User: How does this 68-residue minibinder sit on its target, a bacterial FCD domain-containing protein?

Starting design: SLEELVGIVDWALEEFPGDGFAEDFVANQLKISGESVDSFIEYIRKEVEEENREAFEELAKELRKELN

Target: MVQHSGLTQERWSSFSLLHQILMIGNEMNRAKKLFSPLDKTGLIFCYERVIYLTDLTVKSNPMRGLRKELLRWRDLVAEEYINLMSAEAIMPDINRHLKIFKSLLLLNPESAGQIPYLIKS

Predicted structure:
């Protein structure tokens, strides 16, 4: 179930890839404060929004190589999301989150330039 | 640029109202770009779509309280 509805694929597709990446990154950045103290419910909502926006981005970008990278990145987030839903969950780890976040920003040279500002370690 | 940021903010205010998404995005992008909060607010008041104007004024108030 989508956490927020009403967004159309057409409006999202009108944004550049850079802006789509930065908006997904906005949610990854917002999630940092949810690790200490742990807000598991908040992390679930954040990852659901991230996956939703990533799916819109995959649909917006027909380039085969980029779509493979976006789907691979989506799988990394989905693994963290599934872990949060598991009864045998590994404790959420901000360092894993930040590695996943960095790999998103590396998909585009301009968003990669924001890494020093958004990921300080 | 400010122009690109306006379009994104307009969308974000409509799609994710009330949870701080648009505010956090703007704050980060202004910090990274070096644009002032006052310059952003002045520009976007002229450009924001009518249906998002009230939400924008709330965003502007929050930006001035937290970033200035």
């Amino acid at each position: 179930m989508v956490q927020h509805s009403g967004l159309t694929q057409e409006r999202w597709s009108s944004f550049s890839l850079l802006h789509q990446i930065l908006m997904i990154g906005n949610e990854m950045n917002r999630a940092k404060k949810l690790f200490s103290p742990l807000d598991k419910t908040g992390l679930i909502f954040c990852y659901e929004r991230v996956i939703y926006l990533t799916d819109l981005t995959v649909k917006s970008n027909p380039m085969r190589g980029l779509r493979k990278e976006l789907l691979r990145w989506r799988d990394l987030v989905a693994e963290e999301y599934i872990n949060l839903m598991s009864a045998e969950a590994i404790m959420p780890d901000i360092n894993r989150h930040l590695k996943i976040f960095k790999s998103l920003l590396l998909l585009n040279p301009e968003s990669a330039g924001q890494i020093p500002y958004l990921i300080k370690s | 640029s400010l122009e690109e940021l306006v379009g994104i903010v307009d969308w974000a205010l409509e799609e994710f109202p009330g949870d701080g998404f648009a505010e956090d995005f703007v704050a980060n992008q202004l910090k990274i770009s070096g644009e002032s909060v006052d310059s952003f607010i002045e520009y976007i008041r002229k450009e924001v779509e009518e249906e998002n104007r009230e939400a924008f004024e709330e965003l502007a108030k929050e930006l001035r309280k937290e970033l200035n």

Advisor: It uses two helices and the loop between them. On the first helix, binder I8 and W11 cover target F15 and M23. In the loop, binder F16 lies against target R49 and L53, while binder D19 pairs with target R30 and R49. On the second helix, binder F21 and F25 flank target N26, and binder I32 reaches target Q114, Y117 and L118. All structures and binding changes here are computed predictions, with nothing measured in the lab.

User: Each round mutates the best binder so far, the reference. If we make E4->W and W11->F, do we lose affinity?

Advisor: No, predicted affinity rises, and this variant becomes the reference. In the first helix, binder W4 keeps the glutamate's contact with target H19 and adds target L22. Binder F11 lets go of target L7 but still covers R11, W12, F15 and M23. The extra nonpolar contact may help, though neither mutation is tested alone.

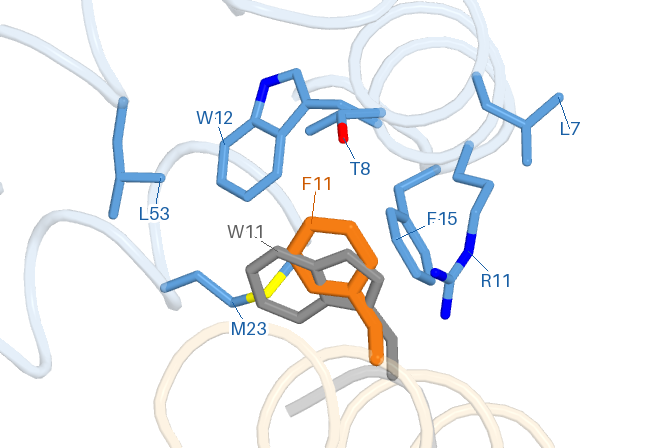
Binder W11->F beside target R11, W12, F15 and M23, with the old side chain gray, the new one orange and target residues blue. Throughout, dashed lines are the polar contacts of just the one model drawn; the text goes by what most predictions agree on, which may be fewer bonds.

User: Is this binder improved by F11->S and F16->E?

Advisor: It appears not; predicted binding worsens sharply. In the reference, binder F11 and F16 rest on largely nonpolar surfaces around target W12 and L53, respectively. Serine and glutamate probably cover these poorly, but the variant cannot be placed reliably, so its contacts are unknown.

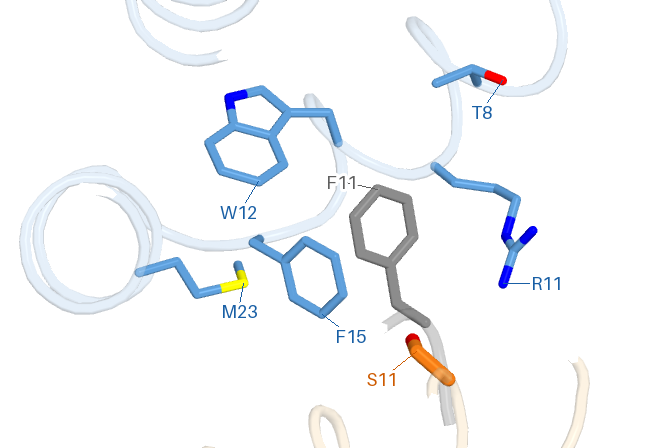
Binder F11->S, overlaid on the reference pose, near target R11, W12, F15 and M23.

User: Explain briefly how F25->W and N28->T change binding.

Advisor: They severely erode predicted binding. In the second helix, binder W25 keeps target N26 but loses L22 and M23. Binder T28 only grazes target L118, which the asparagine leans on, and binder I32 loses that leucine too. Tryptophan may be too bulky here, though either mutation could contribute.

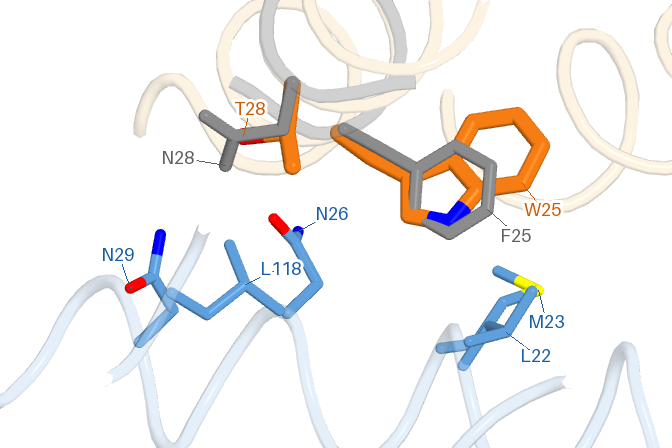
Binder F25->W and N28->T with target L22, M23, N26 and L118.

User: Is it true that F16->Y and F21->V would leave binding unaffected?

Advisor: No, binding is expected to drop. Binder Y16 retains target R49 but loses L53. Binder V21 keeps its backbone hydrogen bond to target N26, yet stops packing against target M23, N26 and R30, plausibly because valine is too short. Binder D19 also loses its salt bridge to target R30.

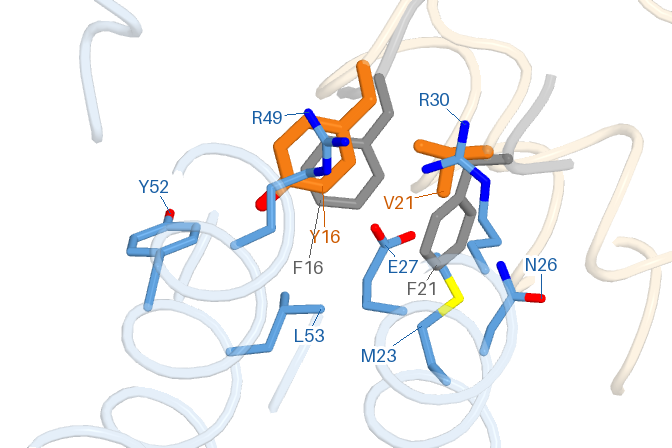
Binder F21->V and F16->Y among target M23, N26, R30, R49 and L53.

User: Assess whether E14->S with F21->L is likely to gain or lose affinity.

Advisor: It is predicted to lose affinity. Binder S14 gives up the glutamate's salt bridge to target R11. Binder L21 still meets target M23, E27 and R49, but lacks the ring's packing against target N26 and R30. Nonpolar character alone may not replace a broad aromatic face.

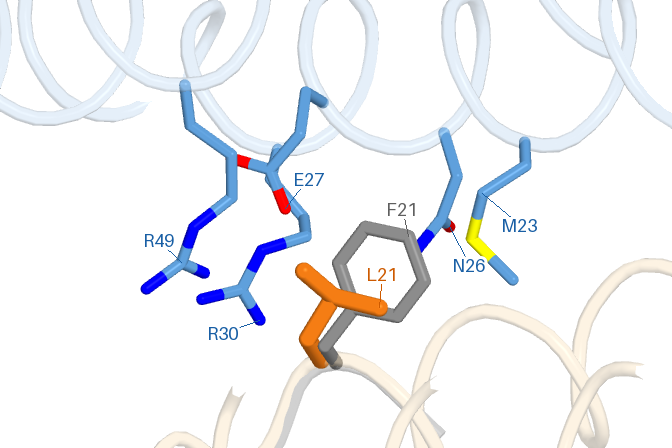
Binder F21->L beside target M23, N26, E27, R30 and R49.

User: If we make E14->D and F16->N, do we lose affinity?

Advisor: Yes, modelled affinity falls steeply. Binder D14 preserves the salt bridge to target R11, so suspicion falls on binder N16, which loses target R49 and L53. Elsewhere, binder I8 leaves target H19, and binder D19 comes close to the similarly charged target E27.

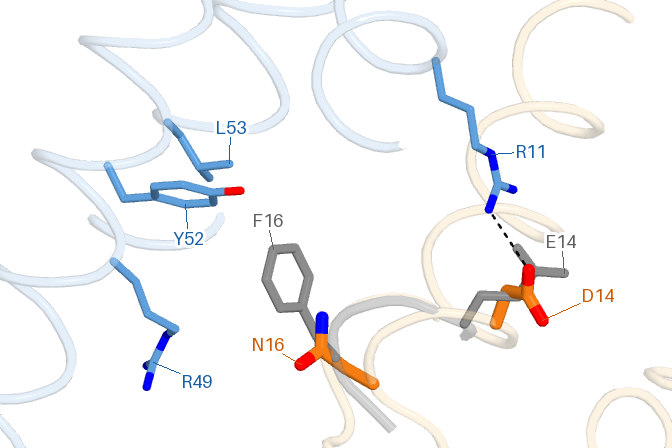
Binder E14->D and F16->N with target R11, R49, Y52 and L53.

User: Do F21->N and F25->L improve this binder?

Advisor: Apparently not; computed binding is much weaker. Both positions keep their backbone hydrogen bonds to target N26, but binder N21 loses the ring's packing, and binder L25 loses target L22 and M23. New hydrogen bonds, from binder N21 to target E27 and binder E15 to target Y52, seem unable to compensate.

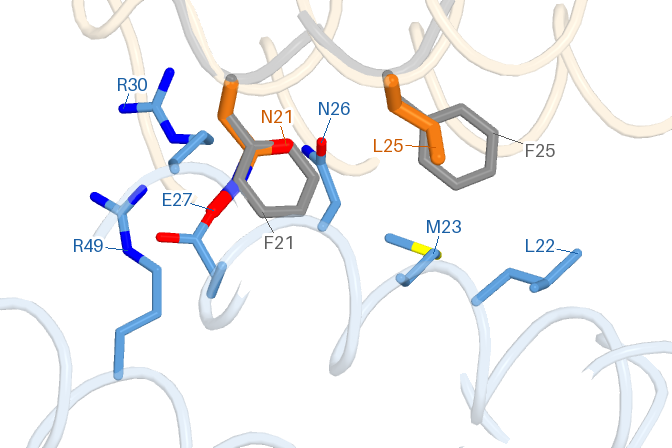
Binder F21->N and F25->L near target L22, M23, N26 and E27.

User: What do F25->R and Q29->E do to binding?

Advisor: They greatly weaken it in the prediction. In the reference, binder F25 covers target L22 and M23, and binder Q29 hydrogen-bonds to target Q114. Putting a charge against that nonpolar pair is probably costly, but no trustworthy arrangement emerges to confirm it.

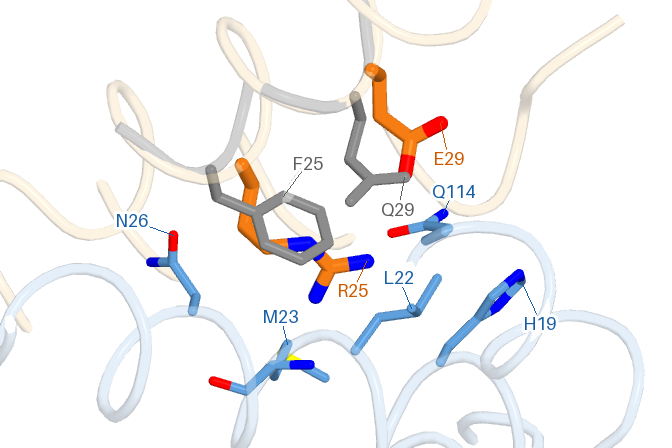
Binder F25->R and Q29->E, overlaid on the reference pose, with target L22, M23, N26 and Q114.

User: Would F25->Y and I32->L leave binding unaffected?

Advisor: No, predicted binding drops. Binder Y25 keeps the phenylalanine's contacts with target L22, M23 and N26, while binder L32 holds target Q114 and Y117 but loses L118. That loss or the added hydroxyl could be responsible; the contacts do not settle which.

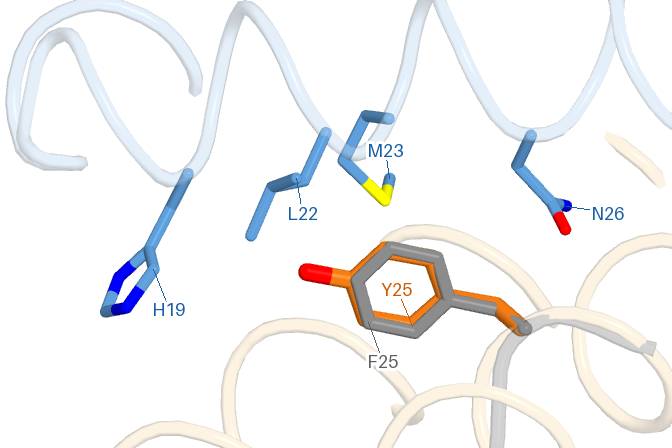
Binder F25->Y beside target H19, L22, M23 and N26.

User: Is a variant with D10->E and F25->S likely to gain or lose affinity?

Advisor: It is expected to lose a great deal, and its position on the target is uncertain. In the reference, binder D10 only brushes target R11, so removing the binder F25 ring from target L22 and M23 is the likelier cause.

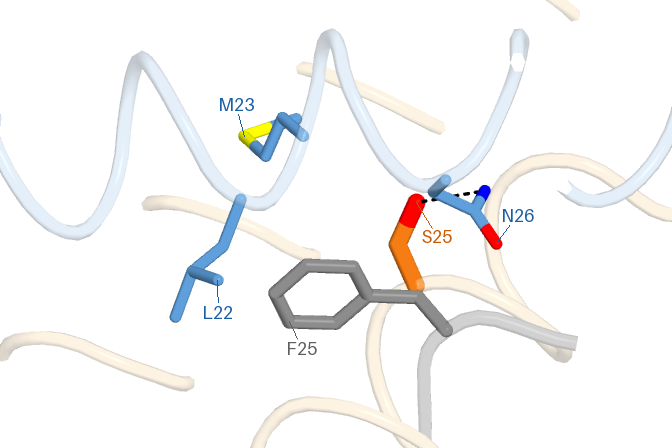
Binder F25->S with target L22, M23 and N26.

User: If we make I8->M and I32->V, do we lose affinity?

Advisor: No, predicted affinity is about the same, so the reference stays. Binder M8 meets target F15, H19 and M23, as isoleucine does, while the shorter binder V32 loses target L118. New contacts from binder A12 to target M23 and binder E15 to target Y52 may offset that.

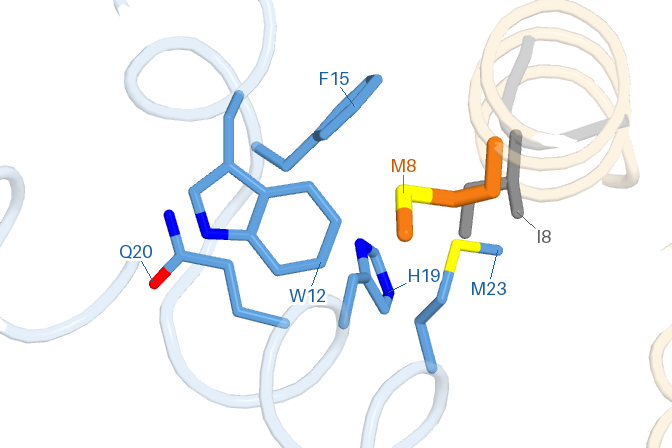
Binder I8->M near target F15, H19 and M23.

User: Is the binder improved by E15->N and D24->T?

Advisor: It appears not; modelled binding hardly changes. Binder position 15 only skims target T8 with either side chain. Binder T24 still rests against target R30 without the aspartate's salt bridge, suggesting that this charge pair is dispensable.

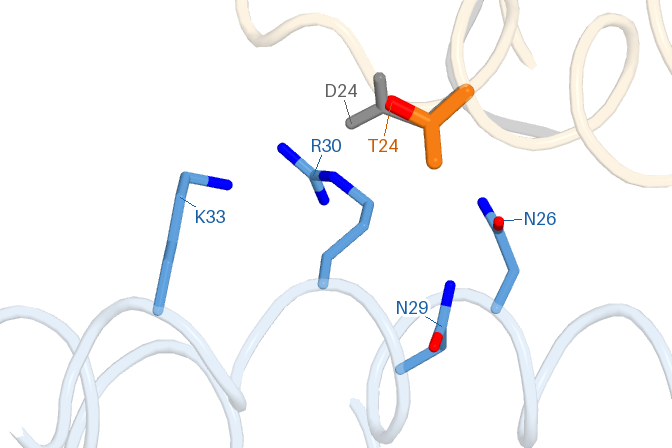
Binder D24->T beside target N26, N29, R30 and K33.

User: Briefly, how do F25->L and I32->T change binding?

Advisor: They erode predicted binding. Binder L25 again keeps target N26 while losing L22 and M23, and binder T32 loses target L118. Since the variant with binder V32 tolerates that last loss, the missing ring is the stronger suspect.

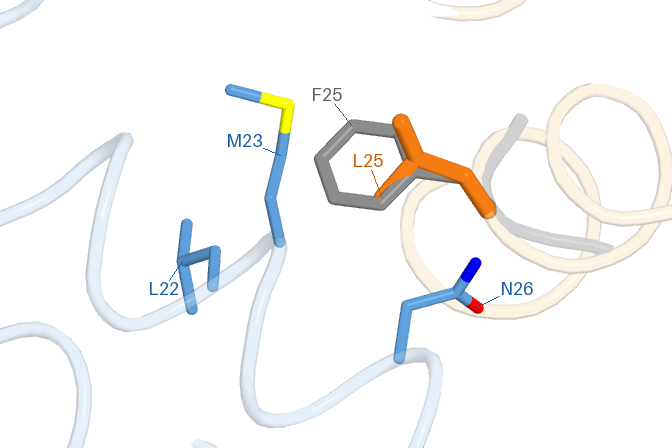
Binder F25->L with target L22, M23 and N26.

User: Is it true that G7->Y and F16->I would make no difference?

Advisor: No, computed binding drops sharply, and the binder shifts on the target. Binder G7 grazes target F15, but the tyrosine finds no lasting partner. Binder I16 loses target L53 and scarcely reaches R49. Binder I8 and I32 also lose target H19 and L118, respectively. Either added bulk or the lost ring could drive the shift.

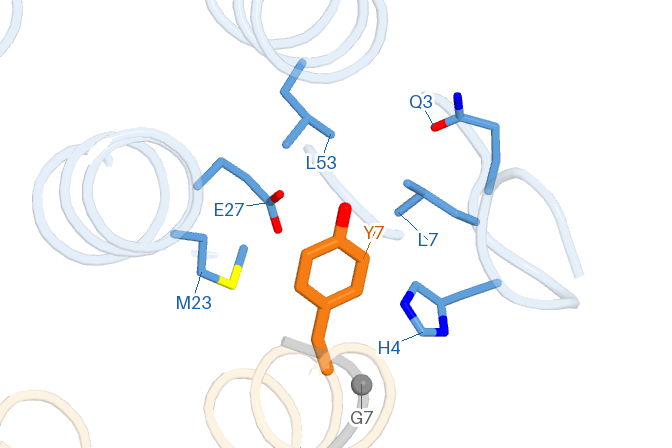
Binder G7->Y, with the old binder overlaid on the new pose, and target Q3, H4, L7 and M23.

User: Assess whether I8->P with S39->A is likely to gain or lose affinity.

Advisor: A gain is predicted, and both mutations join the reference. Binder P8 keeps target F15 and M23 but releases H19. Binder position 39, in the third helix, has no stable target contact before or after. The contacts do not explain the gain, particularly as proline usually disrupts helices.

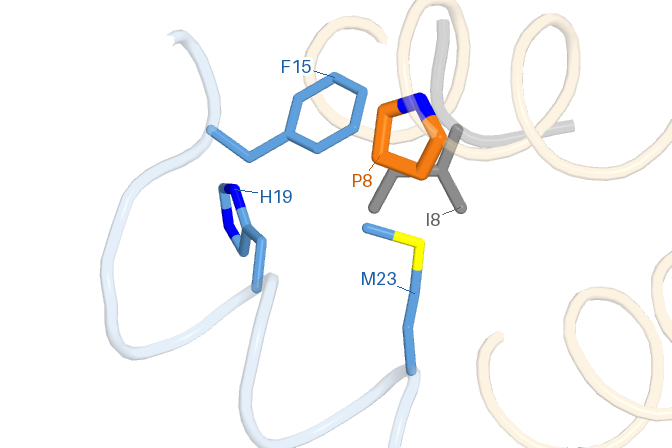
Binder I8->P beside target F15, H19 and M23.

User: If we make E14->S and D24->E, does affinity fall?

Advisor: No, modelled affinity holds, and the reference is unchanged. Binder S14 loses the salt bridge to target R11, while the longer binder E24 keeps its bridge to target R30 and adds one to K33. The effects may cancel, or both may be small.

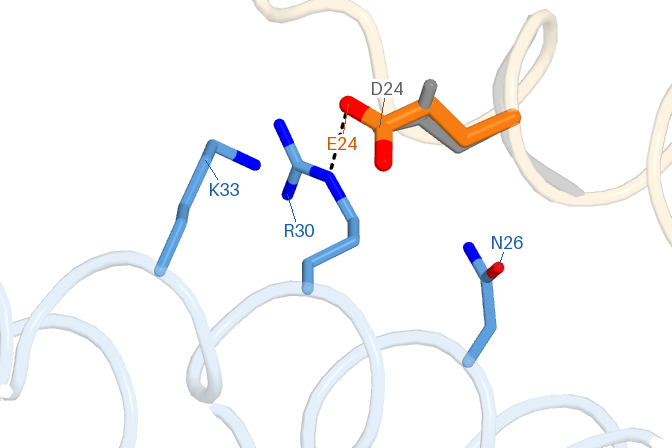
Binder D24->E with target N26, R30 and K33.

User: Is this binder improved by A12->M and E49->K?

Advisor: It appears so; predicted binding strengthens, and this becomes the reference. Neither original residue touches the target consistently. Binder M12 now reaches from the first helix to target M23, which binder F21 relinquishes. Binder K49, in a loop, lies near target R11, where like charges should repel. The methionine's nonpolar packing is thus the more plausible benefit, though it is not tested alone.

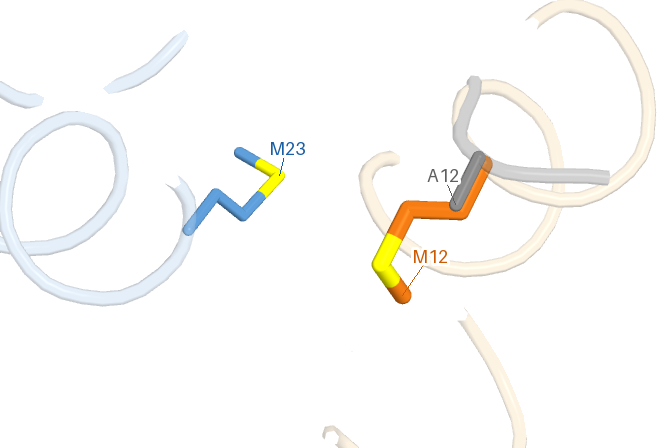
Binder A12->M beside target M23.

User: Explain briefly how D10->E and F25->H change binding.

Advisor: They are predicted to weaken it greatly, leaving no dependable model of the complex. Binder D10 is peripheral, just brushing target R11, whereas binder F25 covers target L22 and M23. Histidine is aromatic, but probably too small and polar for that surface.

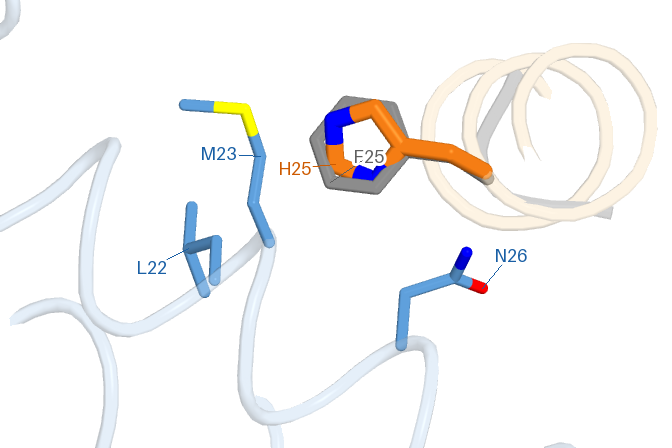
Binder F25->H with target L22, M23 and N26.

User: Which design comes out best overall?

Advisor: The one carrying E4->W, I8->P, W11->F, A12->M, S39->A and E49->K. It is predicted to bind far better than the start, with a confidently modelled interface.

Final design: SLEWLVGPVDFMLEEFPGDGFAEDFVANQLKISGESVDAFIEYIRKEVKEENREAFEELAKELRKELN

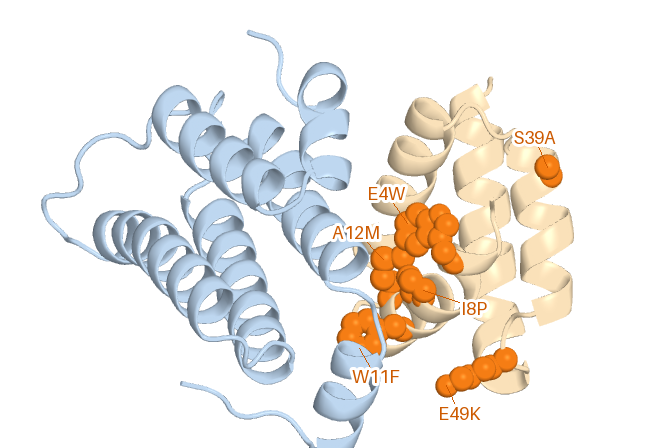
The whole final complex, with the target pale blue, the binder pale orange and side chains that differ from the start as orange spheres.

User: What does this target want from a binder?

Advisor: The predictions favor phenylalanine at three binder positions: 16 against target R49, Y52 and L53; 21 against target N26, E27, R30 and R49; and 25 against target L22, M23 and N26. Every variant replacing one fares worse, even with another aromatic, though each also carries a second mutation.

They also favor nonpolar side chains along the first helix, where binder W4, P8, F11 and M12 together cover target W12, F15, H19 and M23. Binder D19 suits the positive target R30 and R49, and binder Q29 hydrogen-bonds to target Q114, but neither contribution is isolated. The salt bridges at binder positions 14 and 24 look more negotiable, and binder position 32 appears to accept isoleucine or valine.

Above all, the predictions argue against swapping binder rings 11, 16, 21 or 25 for small, polar or charged side chains, even when the swap offers a new hydrogen bond.